The target is the bacterial ryanodine receptor Ryr, or a domain of it: MGATTRDRPPEPGSGGAAAYIPRPIDTAGVEVPPGVSELTELLARNTHENWAAGRLADGWRWGPVRDDERREHPCLVPYDELPEEEREYDRRTALETVRTLLALGYRIVKP

We start from this nanobody, numbered sequentially: QVQLVESGGGLVQAGGSLRLSCAASGFMGSILRLAWFRRAPGKEREFVAAINKNRGSTFYTDSVKGRFTISRDHAKNTVSLQMNSLRPEDTAVYYCAAIEVINKNGPTTVYWGQGTRVTVSA

Predicted complex (target, then binder):
């Protein structure tokens, strides 16, 4: 089980990835409508379910620890079984996607 | 950062029972599950049972289902393994483990206890 490695941007010299500065779309002024904000838990759950479904479709199954050779992952469980820190990560990810759409000028309406 | 201390191992005859206990201490905020693994002489360490830290769901390897029960005491921050109907093939050093997941797209960290020996005589 080696460490998982992602492609990295080119570095201007020695010292790692210090030149990379993330620049997410600015959502600081975005007000999320109350009807949308009430969906945060549902959106977070769906984010996890999609991740899990993708893993299962790629031949992964539950295992007590992550094992890339055996394609086993300990989080292949229902959303409610995850620790609070993992659920909060999913909430934040889902909500920031919504905030980005609003910041880009879209509206979210329920017909 | 997590320290785990097992107790309760010993010698028992086949068909008997034994209860293992594990005291956990340290920072537990990213711990997904507490678990028991075992290593029989000459074999690799294998998963036995796990219990979710937050919701109490349990997981068992097939060879122990119906015989072993993992449980935990929130007040004492301990996890226990009740082992019934013991067989000679259950002979092993049993290790308590804490399984940490910080990012489900990243690696898993496992914190291990020192182990407690269980010997099941025929």
């Amino acid at each position: 089980m080696g460490a998982t490695t992602r492609d990295r941007p080119p570095e201007p010299g020695s010292g790692g990835a210090a030149a990379y500065i993330p620049r997410p779309i600015d959502t600081a002024g975005v007000e999320v409508p109350p009807g949308v904000s009430e969906l945060t838990e549902l959106l977070a759950r769906n984010t996890h379910e999609n991740w899990a479904a993708g893993r299962l479709a790629d031949g992964w199954r539950w295992g007590p620890v992550r094992d890339d050779e055996r394609r086993e992952h300990p989080c292949l469980v229902p959303y409610d079984e995850l620790p609070e820190e993992e659920r909060e990560y999913d909430r934040r990810t889902a909500l920031e996607t919504v905030r980005t759409l609003l910041a880009l000028g879209y509206r979210i309406v329920k017909p | 950062q997590v320290q785990l201390v097992e107790s309760g191992g010993g010698l028992v005859q086949a068909g008997g029972s034994l209860r293992l206990s594990c005291a956990a201490s340290g920072f537990m905020g990213s711990i997904l599950r507490l678990a028991w693994f075992r290593r029989a002489p000459g074999k690799e360490r294998e998963f036995v049972a796990a219990i979710n830290k937050n919701r109490g769901s349990t997981f068992y390897t097939d060879s122990v289902k119906g015989r072993f029960t993992i449980s935990r005491d929130h007040a004492k921050n301990t996890v226990s393994l009740q082992m019934n109907s013991l067989r000679p093939e259950d002979t092993a050093v049993y290790y308590c483990a804490a399984i940490e997941v910080i990012n489900k797209n990243g690696p898993t960290t496992v914190y291990w206890g020192q182990g407690t020996r269980v010997t099941v005589s025929a």

Every structure and change in binding here is a computed prediction, not a laboratory measurement.

## Design 1: I99T

With I99T in CDR3, the nanobody is predicted to bind less well. Ile99 only grazes the target's Pro64 and Val65, yet threonine leaves no reliable pose. Such light contacts don't explain the loss. We keep isoleucine.

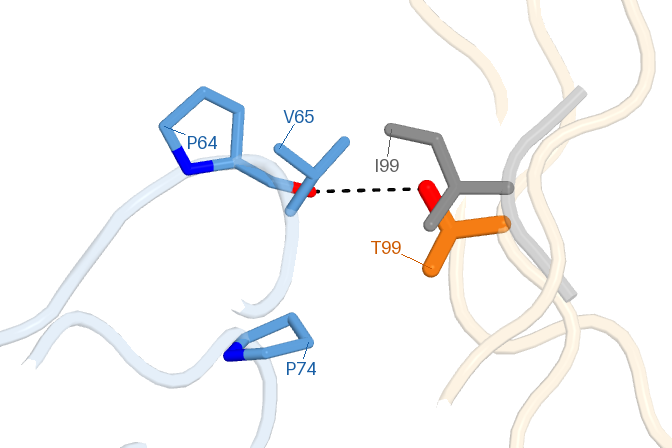
I99T near target Pro64, Val65 and Pro74, with the old side chain gray, the new one orange and target residues blue. Each close-up shows one of several predicted models, with close polar atoms joined by dashes; some don't hold up in repeat predictions, and the text doesn't count them.

## Design 2: G29H

Judged against the parent, our best design so far, G29H has about the same predicted hold. In CDR1, Gly29 hardly reaches the target's Glu85, while histidine rests against it and forms a hydrogen bond. That bond may merely replace one to water. Glycine stays.

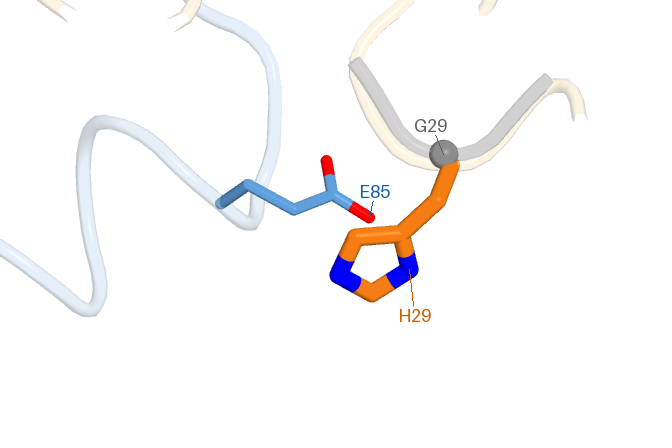
G29H beside target Glu85.

## Design 3: K104F

If we make K104F in CDR3, binding is expected to be poorer. Lys104 forms a salt bridge with the target's Asp90, hydrogen-bonds to His48, and lies against Trp51, Cys75 and Glu86. Phenylalanine has no charged tip for those polar partners, which may be why the complex becomes uncertain. We keep lysine.

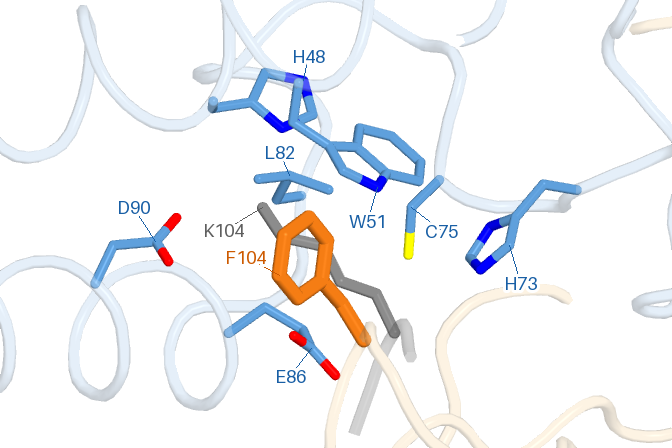
K104F among target His48, Trp51, Glu86 and Asp90.

## Design 4: N54R

With N54R in CDR2, predicted affinity rises above the parent's. Asn54 only skims target residues Leu82 to Glu84. Arginine hydrogen-bonds to the target's Asp80 backbone and lies against Asp80, Glu81 and Arg87. Its longer reach apparently outweighs the nearby positive charge of Arg87. This becomes the parent.

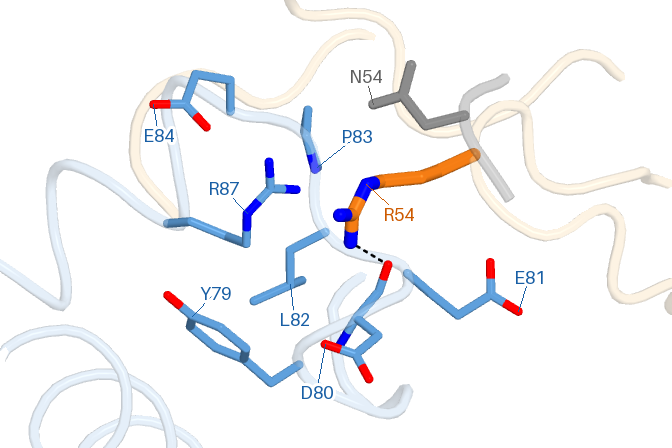
N54R with target Asp80, Glu81 and Arg87.

## Design 5: T108I

For T108I in CDR3, computed affinity improves. In this parent Thr108 makes only glancing contact, whereas isoleucine settles against the target's Arg66 and Pro74. The closer fit seems to offset a lost hydrogen bond between the binder's Asn105 backbone and target Arg66. We carry T108I forward.

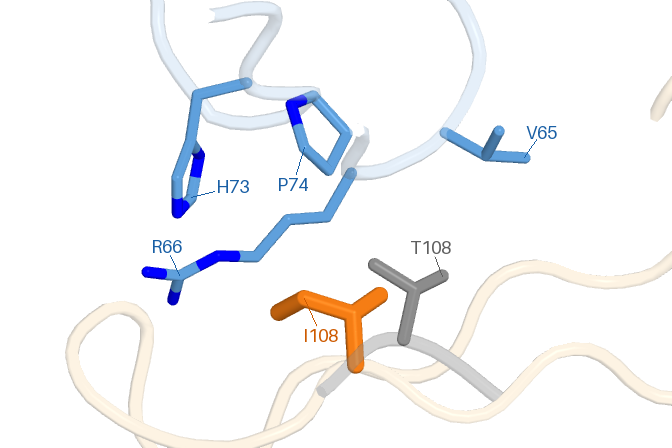
T108I beside target Val65, Arg66 and Pro74.

## Design 6: I108D

The I108D design parallels the parent in predicted binding. Aspartate gives up the target's Pro74, but stays against Arg66 and hydrogen-bonds to its backbone. A polar contact can apparently stand in for a nonpolar one here. With no clear gain, isoleucine stays.

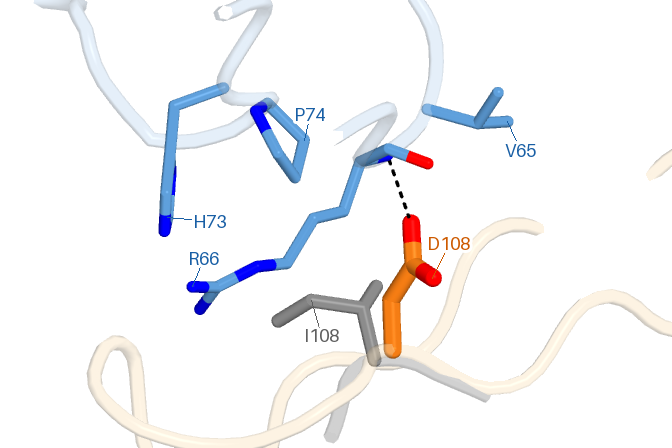
I108D beside target Arg66 and Pro74.

## Design 7: K104S

With K104S in place, the nanobody is predicted to bind far worse. In this parent, Lys104 pairs with both Glu86 and Asp90 of the target. Serine has neither the charge for those acids nor the length to lie along target Trp51, and no dependable pose emerges. We keep lysine.

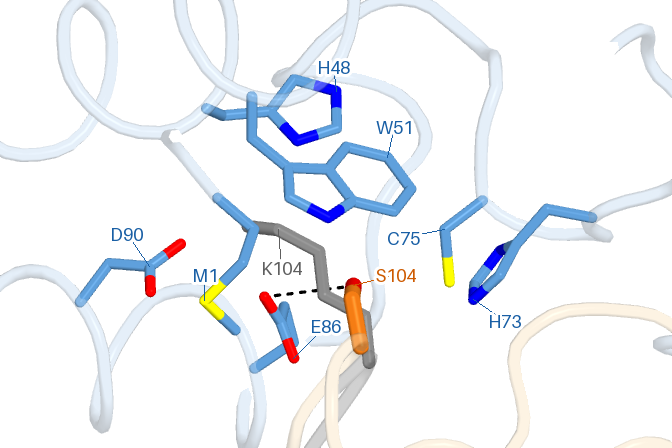
K104S among target His48, Trp51, Glu86 and Asp90.

## Design 8: L32Q

Against the parent, the L32Q design's modelled hold is far looser. Leu32, in CDR1, sits against the target's Pro74 and Pro83. With glutamine the binder cannot be placed with confidence, plausibly because a polar amide suits those nonpolar rings poorly. Leucine stays.

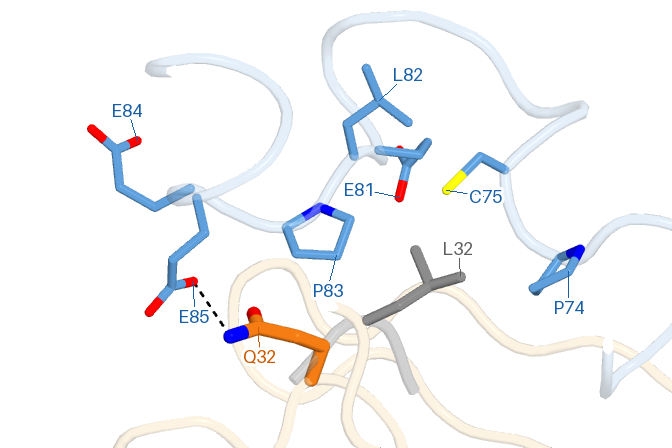
L32Q near target Pro74 and Pro83.

## Design 9: S30W

If we make S30W in CDR1, expected binding is much poorer. Ser30 brushes the target's Pro83 and Glu85. Tryptophan leans on Glu85, but the binder's Lys104 loses its packing against target His48 and its backbone hydrogen bond to Glu86. The added bulk may unsettle that lysine, and we keep serine.

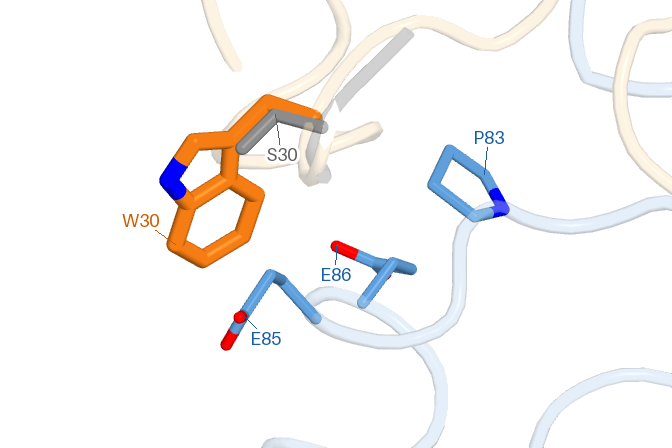
S30W beside target Pro83, Glu85 and Glu86.

## Design 10: R54W

With R54W, predicted affinity sinks below the parent's. Tryptophan rests on the target's Pro83, giving up arginine's hydrogen bond to the Asp80 backbone and its contacts with Glu81 and Arg87. That suggests size alone is not enough, and a flexible hydrogen-bond donor matters. Arginine stays.

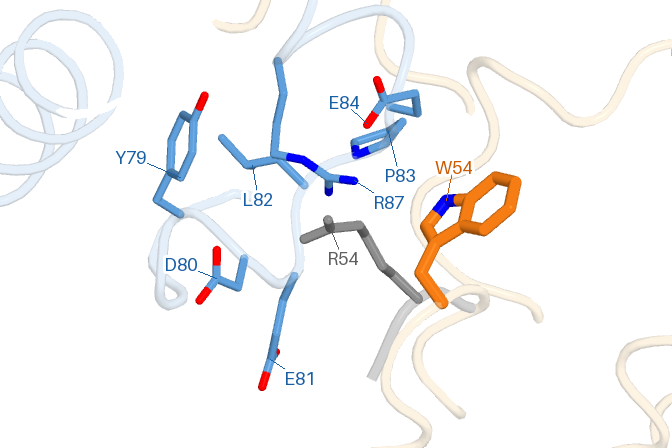
R54W with target Asp80, Glu81, Pro83 and Arg87.

## Design 11: L32I

For L32I, computed affinity declines sharply. Isoleucine keeps the target's Pro83 but trades Pro74 for Cys75, and the binder's Arg33 loses its hydrogen bond to the target's Pro64 backbone. Since both glutamine and leucine's own isomer fare badly, this site probably needs leucine's shape as well as its nonpolar character. We keep it.

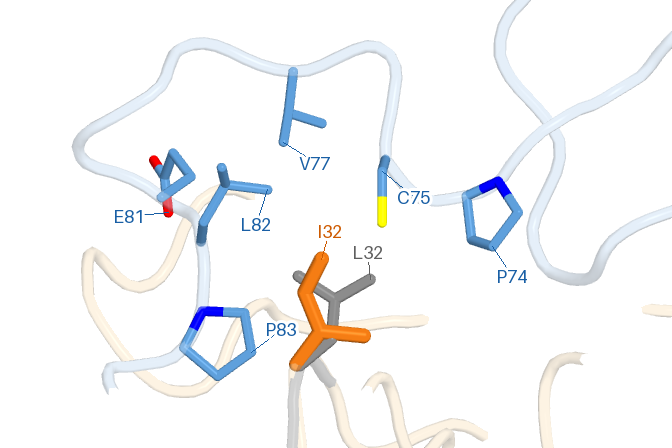
L32I near target Pro74, Cys75 and Pro83, with the old binder laid onto the new pose.

## Design 12: V101W

The V101W design falls far short of the parent in predicted binding. Val101, in CDR3, nestles against the target's Cys75 and Glu86. Tryptophan yields no trustworthy pose, perhaps because its double ring needs more room than is available. Valine stays.

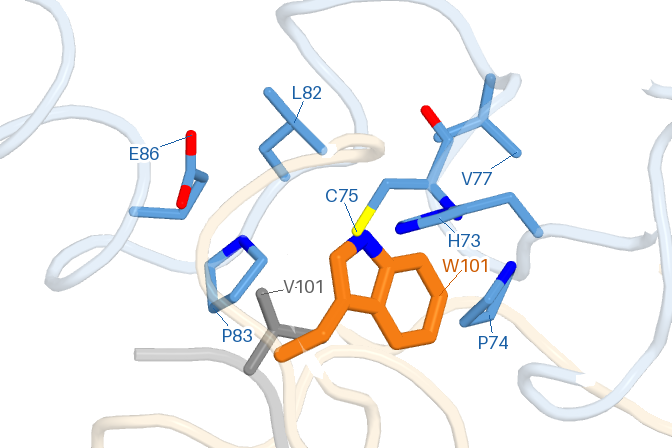
V101W near target Cys75 and Glu86, with the variant laid onto the parent's pose.

## Design 13: I99Y

With I99Y, the nanobody is predicted to bind far worse. Ile99 lightly touches the target's Pro64, Val65 and Pro74, and tyrosine leaves the pose unresolved. Both a smaller and a larger side chain bearing a hydroxyl lose ground, suggesting a preference for a medium, nonpolar one. We keep isoleucine.

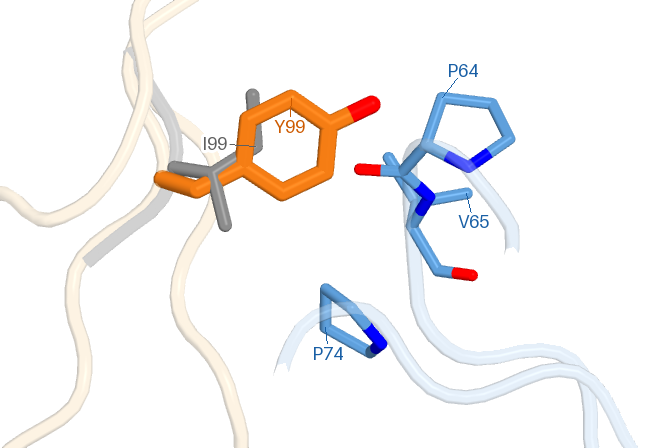
I99Y near target Pro64, Val65 and Pro74, with the variant laid onto the parent's pose.

## Design 14: R33H

Judged against the parent, R33H in CDR1 gives a firmer predicted hold. Like arginine, histidine lies against the target's Trp62 and hydrogen-bonds to the Pro74 backbone, but it swaps a bond to the Pro64 backbone for one to Trp62.

Nearby, binder Leu32 gains contact with target Cys75 and Leu82, and binder Ala50 with Trp62. The compact ring may let the surfaces sit closer, although some hydrogen bonds elsewhere are lost. We carry R33H forward.

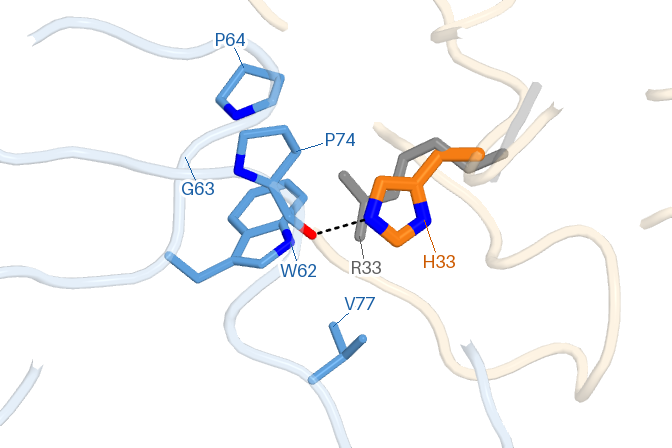
R33H with target Trp62, Pro64 and Pro74.

## Design 15: S57T

If we make S57T in CDR2, binding is expected to be comparable. Both side chains offer a hydroxyl to the target's Glu81, and the extra methyl seems to matter little. Serine stays.

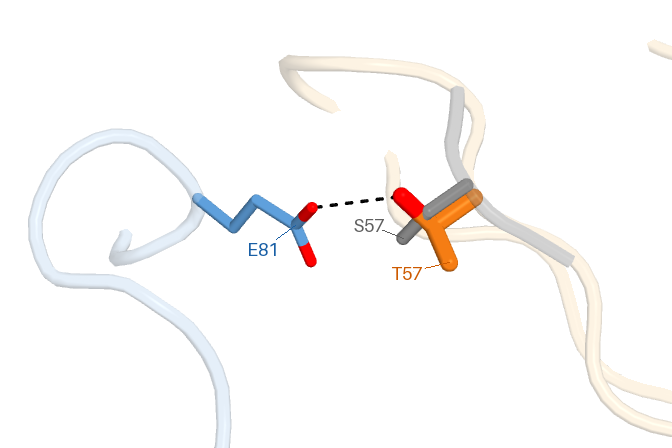
S57T beside target Glu81.

## Design 16: I108D

With I108D, now on the parent carrying His33, predicted affinity stays level. Aspartate again exchanges the target's Pro74 for contact with Arg66 and a hydrogen bond to its backbone, while the binder's Gly106 regains a backbone bond to Arg66. The trade looks even, and we keep isoleucine.

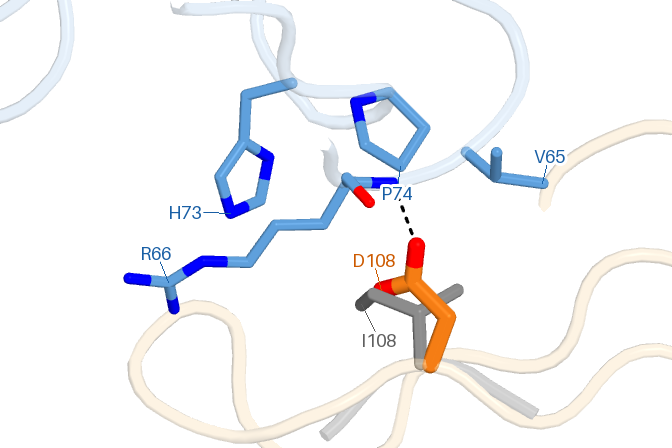
I108D with target Val65, Arg66, His73 and Pro74.

## Design 17: G29S

For G29S, computed affinity holds steady. Gly29 already bonds backbone to backbone with the target's Glu84. Serine keeps that link and adds hydrogen bonds to target Glu85. As with histidine, engaging this glutamate brings no clear benefit, so glycine stays.

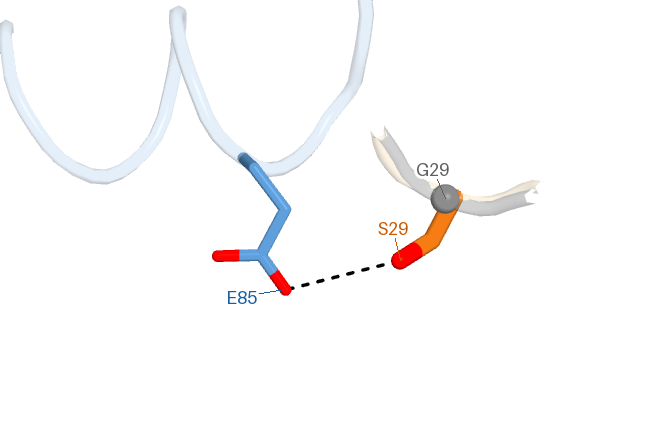
G29S beside target Glu85.

## Design 18: V101H

The V101H design underperforms the parent in predicted binding. Histidine keeps valine's contact with the target's Cys75, adds His73 and hydrogen-bonds to Glu86, but the binder's Asn105 loses its bond to target Trp51. As with tryptophan, a larger side chain may disturb how CDR3 sits. We keep valine.

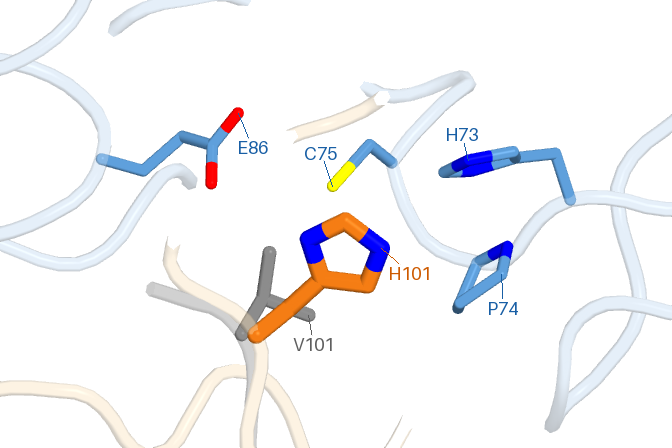
V101H among target His73, Cys75 and Glu86.

## What the predictions favor

The top-ranked design carries R33H, N54R and T108I. Its interface is modelled with confidence, and it is predicted to bind far better than the starting nanobody.

Here is its sequence: QVQLVESGGGLVQAGGSLRLSCAASGFMGSILHLAWFRRAPGKEREFVAAINKRRGSTFYTDSVKGRFTISRDHAKNTVSLQMNSLRPEDTAVYYCAAIEVINKNGPITVYWGQGTRVTVSA

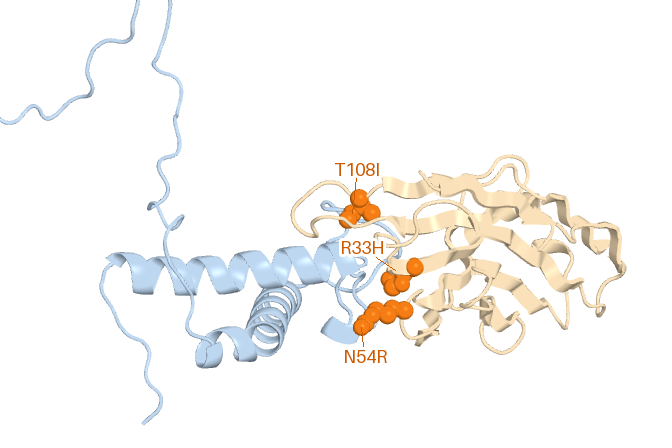
The final complex, with the target pale blue, the binder pale orange and the side chains changed by R33H, N54R and T108I as orange spheres.

In the binder's CDR3, the predictions favor a long, positive Lys104 that lies along the target's Trp51 and reaches Glu86 and Asp90. They also favor nonpolar side chains of particular shapes, binder Leu32, Ile99 and Val101, around the target's Pro74 and Cys75.

Binder position 33 does better with a compact, hydrogen-bonding ring against target Trp62, and position 54 with a long donor that reaches the target's Asp80 backbone. Framework Phe37 and Phe47 cover the target's Pro64, though neither is tested by mutation. The binder has some freedom elsewhere: isoleucine or aspartate at 108, serine or threonine at 57, and glycine, serine or histidine at 29.

The changes to avoid, on these predictions, are replacing the binder's Lys104, altering the branching or polarity of Leu32, putting threonine at 99, and placing bulky rings at 30, 54, 99 or 101. A new contact seems worth little if it disturbs those that already carry the interface.